Biochemist: A phenylalanine sits on a strand of our target, a BrnT family toxin from an Anaerolineales bacterium, in a site rich in isoleucines and acidic residues.

The target is: MQSIEIVIIELLWDDWNIEHIARHDVVPDEVELSLTDEHAVFLKAKENRVMVLGRAGDRLISTVMNEQATKGQYYVITARDMSKKERAFYRAQKGKHDE

The starting nanobody, numbered sequentially along its chain, is: QVQLQESGGGLVAAGGSLRLSCAASGNTSSIFINGWYRQAPGKERELVASIFSSGRTNYADSVKGRFTISRDNAKNTVYLAMASLKPEDTAVYYCAAIEGVRFGDDVEASRRKFYWGQGTQVTVSS

Backbone model:
């Protein structure tokens, strides 16, 4: 059994990634709120990236990020509204957990 | 294993203030986020405020400027200072302690382990 632990101590923001996610009408506060969603779902992505599906207010956010050299520091690569497939997956996972 | 106990809820007039406390016991070494959540009748539980182990805080839009989350590491206690309370803030308030996420061999997706207190009622009268 292989265990990968994701510990989020802080998200790293710079002008580049803030402007990048703004193209999808997303702001850093929405990404950070989505990480505290009780029903947030974490997926392994390619190249040791992490995808997070989480809700910020009424908005369903998909975030891709990777851990930096300092454990618990994550750089946000991109964030956008969830796709149709991601929303379906998120809702299915939420339904199972509410049991 | 972490156990949480809330205190400080009650009945308060609109415009008033309350301070909630959440005392943690057990092994908190794997806890990286603390939060306060609330559930009003007929609604889903929602985030109110969170604090990361780095000290970074986040607030729901509905409470920004009125609520403050803080942590006393020596007492292993998390607080929620609530000011300018409104009837809409009426809810059961839960503190949460949140572990990191772990992926197993056959898991496409994983969720964080939440430890919850039993809740404390806050009622704001108009």

Structural biologist: The structures and binding changes alike are computed, not measured. Each step edits the incumbent, the best binder so far.

Biochemist: Characterise Ile33Val in CDR1, Phe52Leu in CDR2 and Val101Ser in CDR3. Ile33 grazes target Ile8, Phe52 rests on target Ile8, Ile9 and Thr36, and Val101 on target Ile6 and Phe42.

Structural biologist: Unfavourable: predicted binding suffers. Leu52 retains only target Ile9, while Val33 and Ser101 keep their contacts. Lost aromatic coverage is a plausible cause, though no edit is isolated.

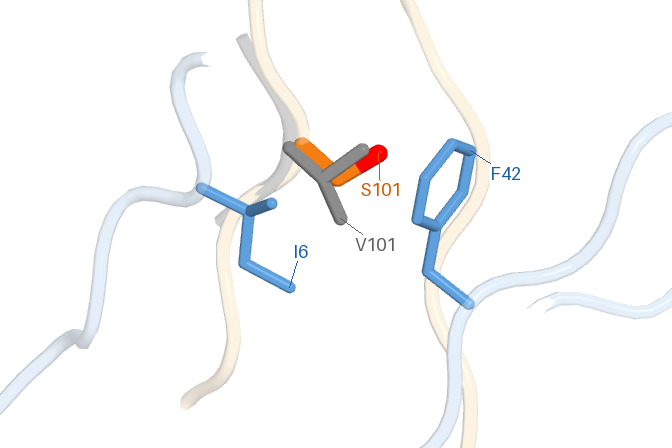
Val101Ser beside target Ile6 and Phe42, with the old side chain gray, the new orange and target residues blue. Only one of the repeated predictions is pictured each time, with dashes for its possible hydrogen bonds; a bond that most other predictions lack is treated as absent in the text.

Biochemist: Does Tyr59His with Asp105Gly and Glu108Asp at least equal the incumbent? CDR2's Tyr59 grazes target Leu33; in CDR3, Asp105 meets target Met1, and Glu108 brushes target residues 42–44 and Phe89.

Structural biologist: Yes, a predicted match, so the incumbent stays. The target Met1 contact fades and Phe89 is released, suggesting both are peripheral.

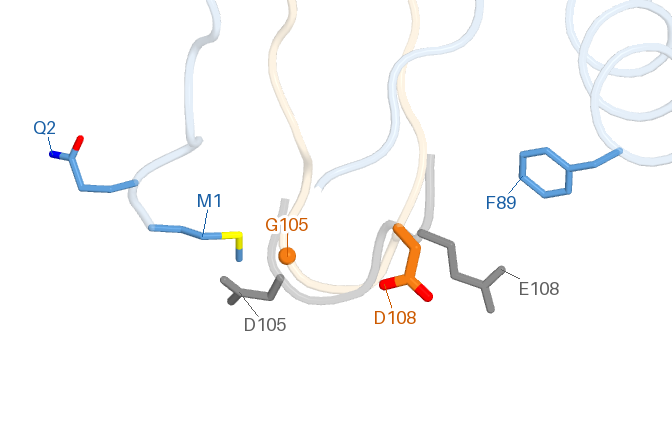
Glu108Asp and Asp105Gly with target Met1, Gln2 and Phe89.

Biochemist: Should Phe52Ser with Arg111Leu bind worse? Phe52 covers its hydrophobic patch; CDR3's Arg111 lies against target Val41 and His97 and hydrogen-bonds to target Gln93's backbone.

Structural biologist: Yes, far worse in the model. Ser52 trades packing for a hydrogen bond to target Ile9's backbone, binder Ser54 loses Ile9, and Leu111 finds no stable partner. Both shorter side chains probably leave surface uncovered.

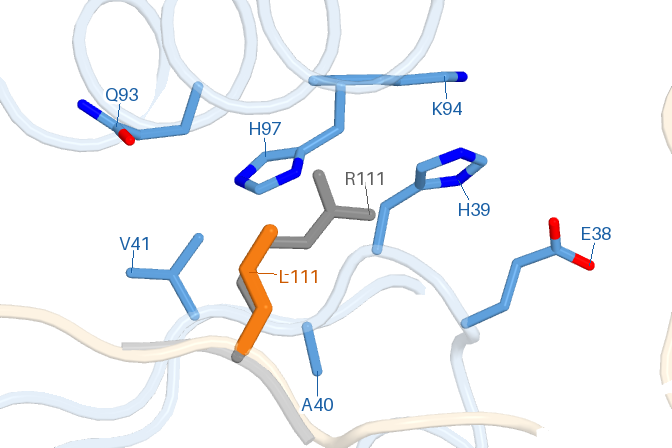
Arg111Leu with target Val41, Gln93 and His97.

Biochemist: How does Gly100Leu compare? This CDR3 glycine hardly reaches target Ile6.

Structural biologist: It is predicted to outperform the incumbent, and replaces it. Leu100 settles against target Glu5 and Val7, probably burying enough surface to offset binder Arg102's lost packing against Glu5.

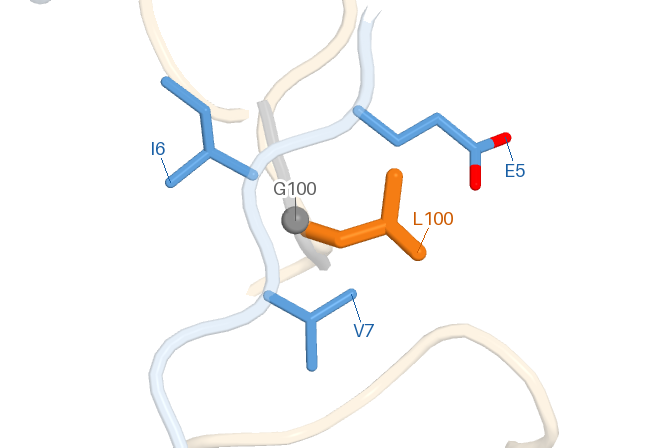
Gly100Leu with target Glu5, Ile6 and Val7.

Biochemist: What is the effect of Ile33Phe? Ile33 now leans on target Thr36.

Structural biologist: Very unfavourable: predicted binding suffers greatly. The variant cannot be placed reliably, so contacts offer no explanation, though the ring may be too bulky.

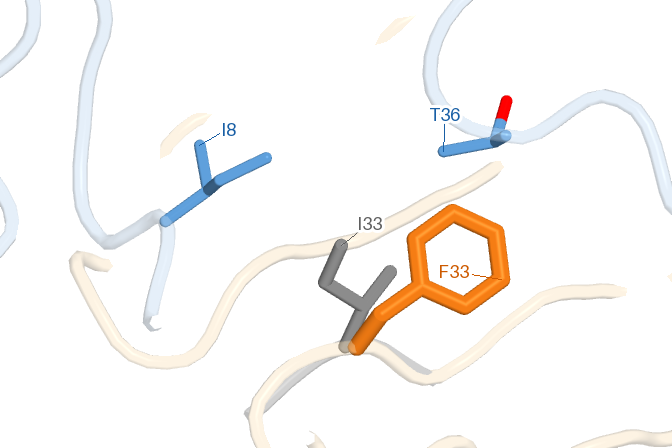
Ile33Phe laid onto the earlier design's pose, with target Ile8 and Thr36.

Biochemist: Does Phe32Gly with Ile33Phe and Glu108Ile clear the incumbent's bar? CDR1's Phe32 touches target Val7, Ile33 touches target Thr36, and Glu108 shares a backbone hydrogen bond with target Lys44.

Structural biologist: No, it is predicted to fall far short. Phe33 still reaches target Thr36, but the Val7 packing and Lys44 bond disappear. Ile33Phe is a suspect, given its showing alone.

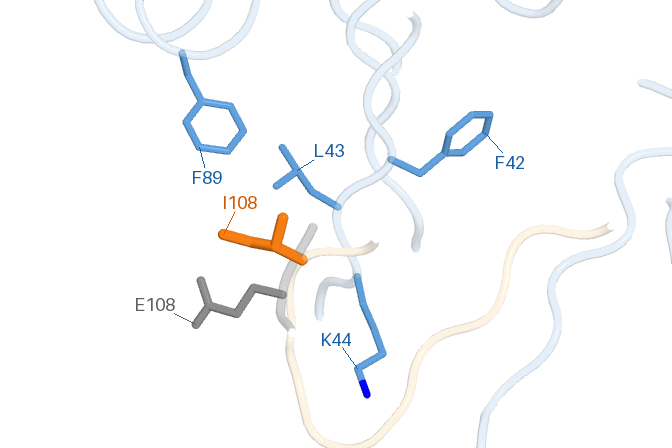
Glu108Ile with target Phe42, Leu43, Lys44 and Phe89.

Biochemist: Should we expect weaker binding from Ser54Asn, Tyr59Phe and Phe114Asp? CDR2's Ser54 hydrogen-bonds to target Ile9's backbone, Tyr59 skims target Leu33, and CDR3's Phe114 covers target Glu38.

Structural biologist: Yes, much weaker in the model. The binder shifts, Asn54 moves to target Glu10, and Asp114 scarcely meets target Glu38. Repulsion between those last two carboxylates may contribute.

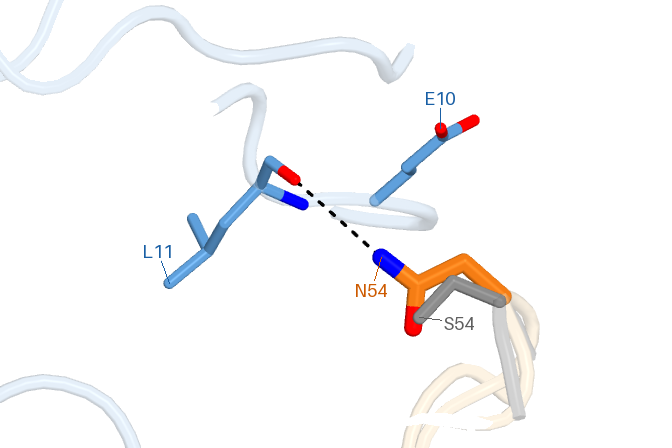
Ser54Asn with target Glu10 and Leu11, the old binder laid onto the new pose.

Biochemist: How does Phe103Tyr compare? In CDR3, Phe103 nestles among target Ile4, Ile6, Phe42, Leu43 and Lys44.

Structural biologist: Its predicted affinity falls far below the incumbent's. Tyr103 keeps a backbone bond to target Ile4 but loses Phe42 and Leu43. This largely nonpolar niche probably cannot accommodate a hydroxyl, which needs room and a hydrogen-bond partner.

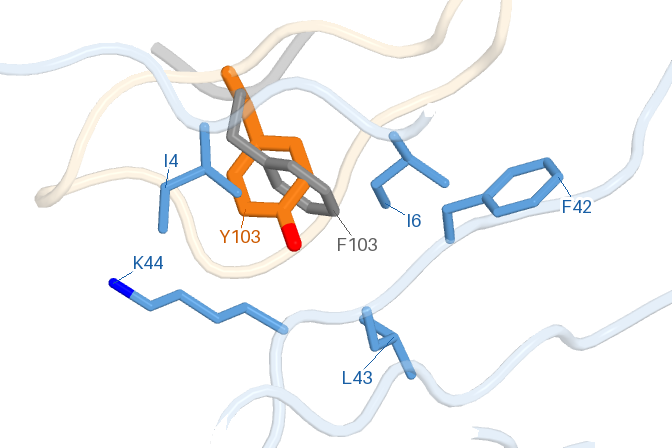
Phe103Tyr with target Ile4, Ile6, Phe42, Leu43 and Lys44.

Biochemist: Characterise Ile33Leu with Glu108Ser, where the old residues engage target Thr36 and Lys44 respectively.

Structural biologist: Neutral: predicted binding is essentially unaltered, and neither edit is kept. Leu33 merely brushes target Leu35. Ser108 preserves the backbone bond to target Lys44, which apparently needs no glutamate.

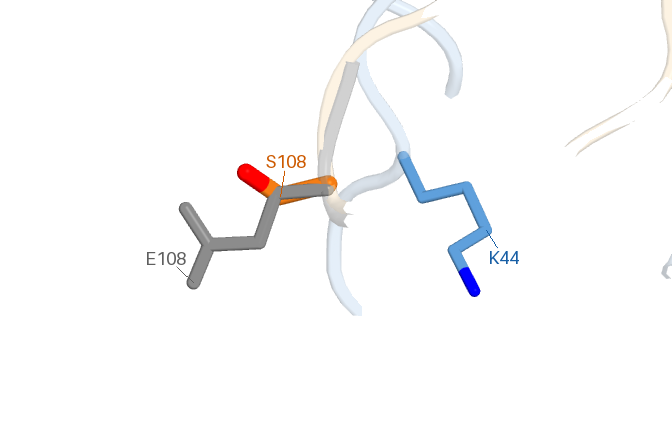
Glu108Ser with target Lys44.

Biochemist: Is Ser54Ala with Phe103Ala and Arg111Lys at least as good as the incumbent? Ser54 holds target Ile9, Phe103 fills its niche, and Arg111 meets target Val41, Gln93 and His97.

Structural biologist: No, its computed binding is far poorer. Ala54 makes only glancing contacts, Ala103 retains just target Ile6, and Lys111 has no lasting partner. Emptying the niche is probably costly, though these edits are confounded.

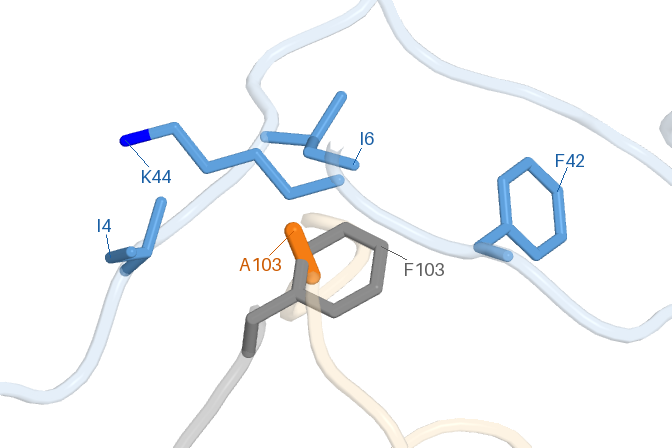
Phe103Ala with target Ile4, Ile6, Phe42 and Lys44, the old binder laid onto the new pose.

Biochemist: Should Phe32Gly with Ser54Ala and Arg112Gln bind worse? Phe32 touches target Val7 and Ser54 target Ile9; CDR3's Arg112 bonds to target Leu35's backbone and lies against target Phe42.

Structural biologist: No, it is predicted to bind better, and becomes the incumbent. Gln112 keeps both contacts, and Ala54 pairs backbones with target Ile9. Binder Ser53 gains Ile9 too, while binder Phe52 exchanges target Thr36 for Glu32 and Leu35. CDR2 may sit more snugly, but no single edit can take credit.

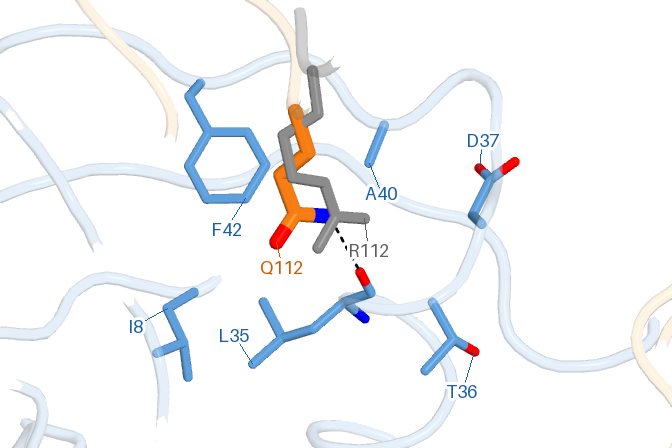
Arg112Gln with target Leu35, Thr36 and Phe42.

Biochemist: How does Ser30Gln with Arg111Ile compare? CDR1's Ser30 skims target Val7, and Arg111 now engages target Gln93 and His97.

Structural biologist: Its predicted affinity closely matches that of the incumbent, which stays. Gln30 still only skims, and Ile111 keeps target His97 without the Gln93 bond, suggesting that bond is dispensable here.

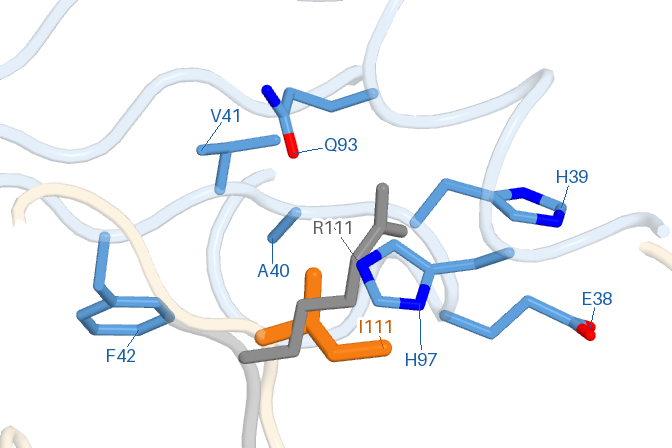
Arg111Ile with target Val41, Gln93 and His97.

Biochemist: What is the effect of Ser30Met with Leu100Gly? Ser30 grazes target Val7, while Leu100 presses against it.

Structural biologist: Favourable: predicted binding improves, and both edits carry forward. Met30 covers target Ile4 and Val7, which Gly100 only brushes. Binder Glu99 gains target Ile4, and binder Val101 and Arg102 bond to the backbones of target Glu5 and Gln2, though binder Phe103 loses its backbone bond. Leucine helps in the earlier design, but here glycine may let CDR3 realign.

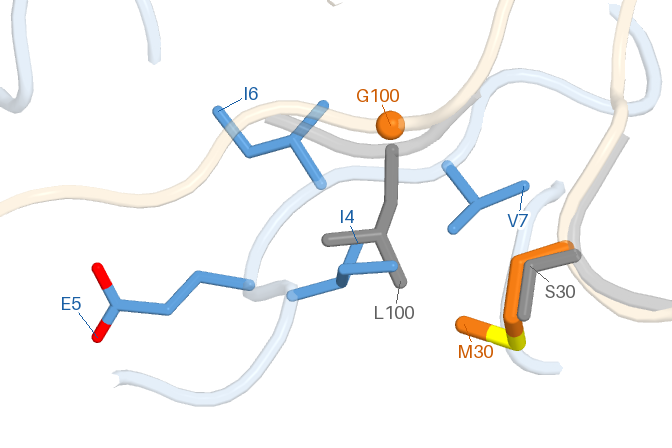
Leu100Gly and Ser30Met with target Ile4, Glu5, Ile6 and Val7.

Biochemist: Does Met30Ser alone meet the new bar? Met30 lies across target Ile4 and Val7.

Structural biologist: Yes, it matches in the model, and the incumbent stays. Ser30 hardly reaches either residue, so methionine's packing seems to add little. That points to Leu100Gly as the main source of the previous gain.

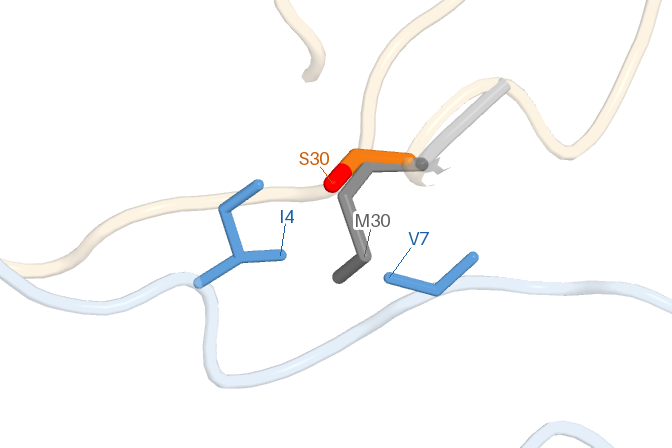
Met30Ser with target Ile4 and Val7.

Biochemist: Should Phe52Leu with Gly104Asn bind worse? Phe52 contacts target Ile8, Glu32 and Leu35; CDR3's Gly104 brushes target Gln2.

Structural biologist: Yes, it is predicted to trail the incumbent. Both new residues touch only lightly, and binder Arg102 stops packing against target Gln2. Again, leucine probably cannot replace the ring's broad face.

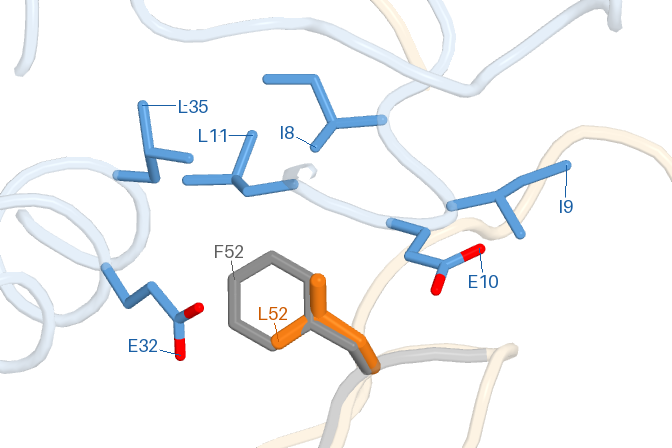
Phe52Leu with target Ile8, Glu32 and Leu35.

Biochemist: How does Ile33Val with Phe52Tyr compare? Ile33 now just skirts target Ile8, Leu35 and Thr36, and Phe52's partners are unchanged.

Structural biologist: Expected affinity is about level, so the incumbent stands. Valine remains marginal, while Tyr52 covers target Ile8, Glu32 and Thr36 and bonds to Glu32's backbone. Unlike binder position 103, this one apparently has room for a hydroxyl.

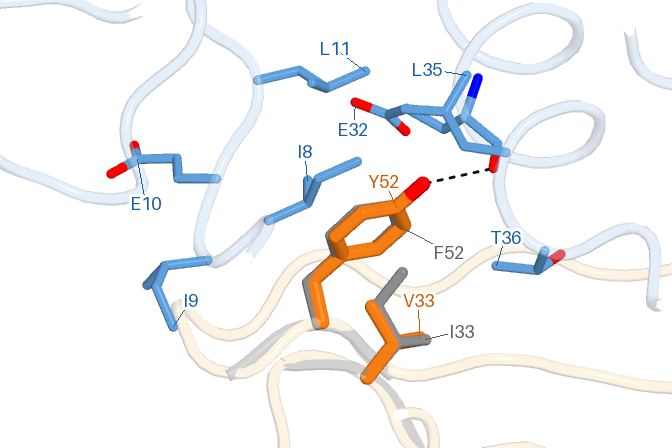
Phe52Tyr and Ile33Val with target Ile8, Glu32, Leu35 and Thr36.

Biochemist: Characterise Glu99Asp, Val101Thr and Phe114Leu in CDR3. Glu99 touches target Ile4, Val101 pairs backbones with target Glu5 and Ile6, and Phe114 covers target Glu38.

Structural biologist: Unfavourable: computed binding suffers. Asp99 loses steady contact and Thr101 drops the bond to target Glu5, though Leu114 keeps its partner. CDR3 seems to slip back toward its earlier alignment.

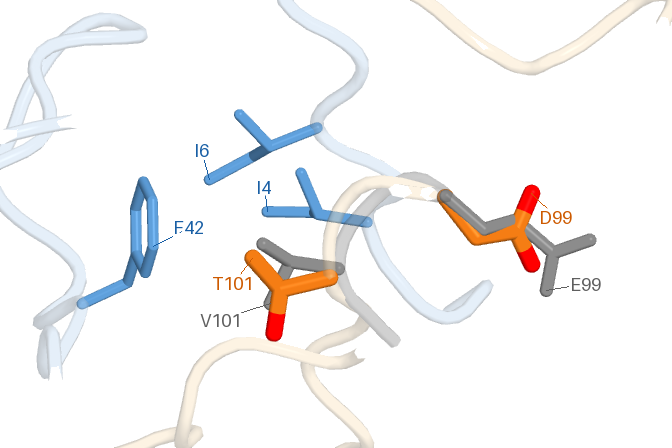
Val101Thr and Glu99Asp with target Ile4, Ile6 and Phe42.

Biochemist: Does Asn58Arg with Gln112Arg clear the bar? CDR2's Asn58 hydrogen-bonds to target Glu32 and touches target Leu33; Gln112 engages target Leu35 and Phe42.

Structural biologist: No, the prediction falls far short. Arg58 forms salt bridges with target Asp29 and Glu32, and Arg112 keeps glutamine's contacts. However, binder Glu44 loses its salt bridge to target Lys94, and binder Met30 and Phe52 lose some packing. The new bridges may come at the expense of the wider fit.

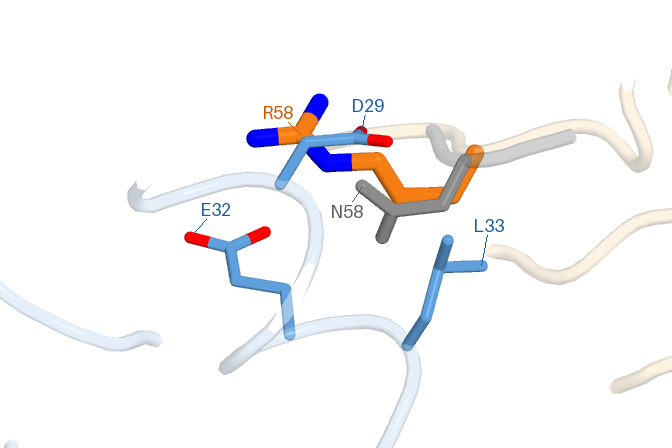
Asn58Arg with target Asp29, Glu32 and Leu33.

Biochemist: Which design is best overall?

Structural biologist: The incumbent from step thirteen, carrying Ser30Met, Phe32Gly, Ser54Ala and Arg112Gln. It has a confidently modelled interface and is predicted to bind far better than the start.

Its sequence is: QVQLQESGGGLVAAGGSLRLSCAASGNTSMIGINGWYRQAPGKERELVASIFSAGRTNYADSVKGRFTISRDNAKNTVYLAMASLKPEDTAVYYCAAIEGVRFGDDVEASRQKFYWGQGTQVTVSS

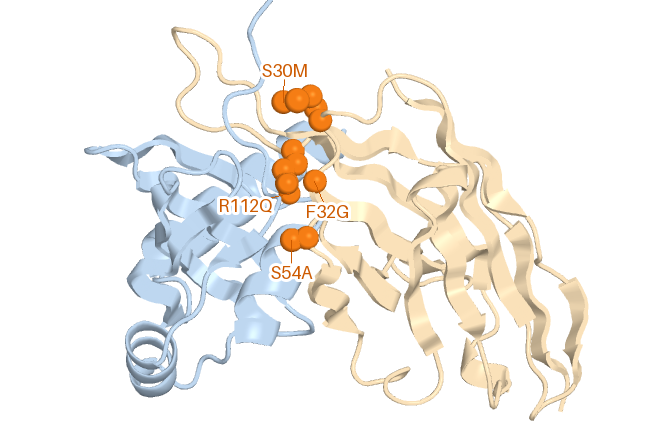
The final complex, target pale blue and binder pale orange, with side chains that differ from the start as orange spheres.

Biochemist: What does this target want from a binder?

Structural biologist: The predictions favour nonpolar packing supported by backbone hydrogen bonds. In the binder, that means phenylalanine at 103 and valine at 101 against target Ile6 and Phe42, and phenylalanine or tyrosine at 52 against target Ile8. Binder Glu99, Asn58 and Phe114 look worth retaining, although they, like 52 and 101, change only alongside other edits. Unedited framework residues Glu44 and Arg45 supply salt bridges to target Lys94 and Glu38.

The predictions also favour binder Gly32, Ala54 and Gln112 as a set, with glycine at 100 in that setting, while positions 30 and 108 allow some variety. They argue against phenylalanine at 33, tyrosine at 103 and, less directly, losing the ring at 52, placing an acid beside target Glu38, or adding salt bridges at the cost of existing contacts.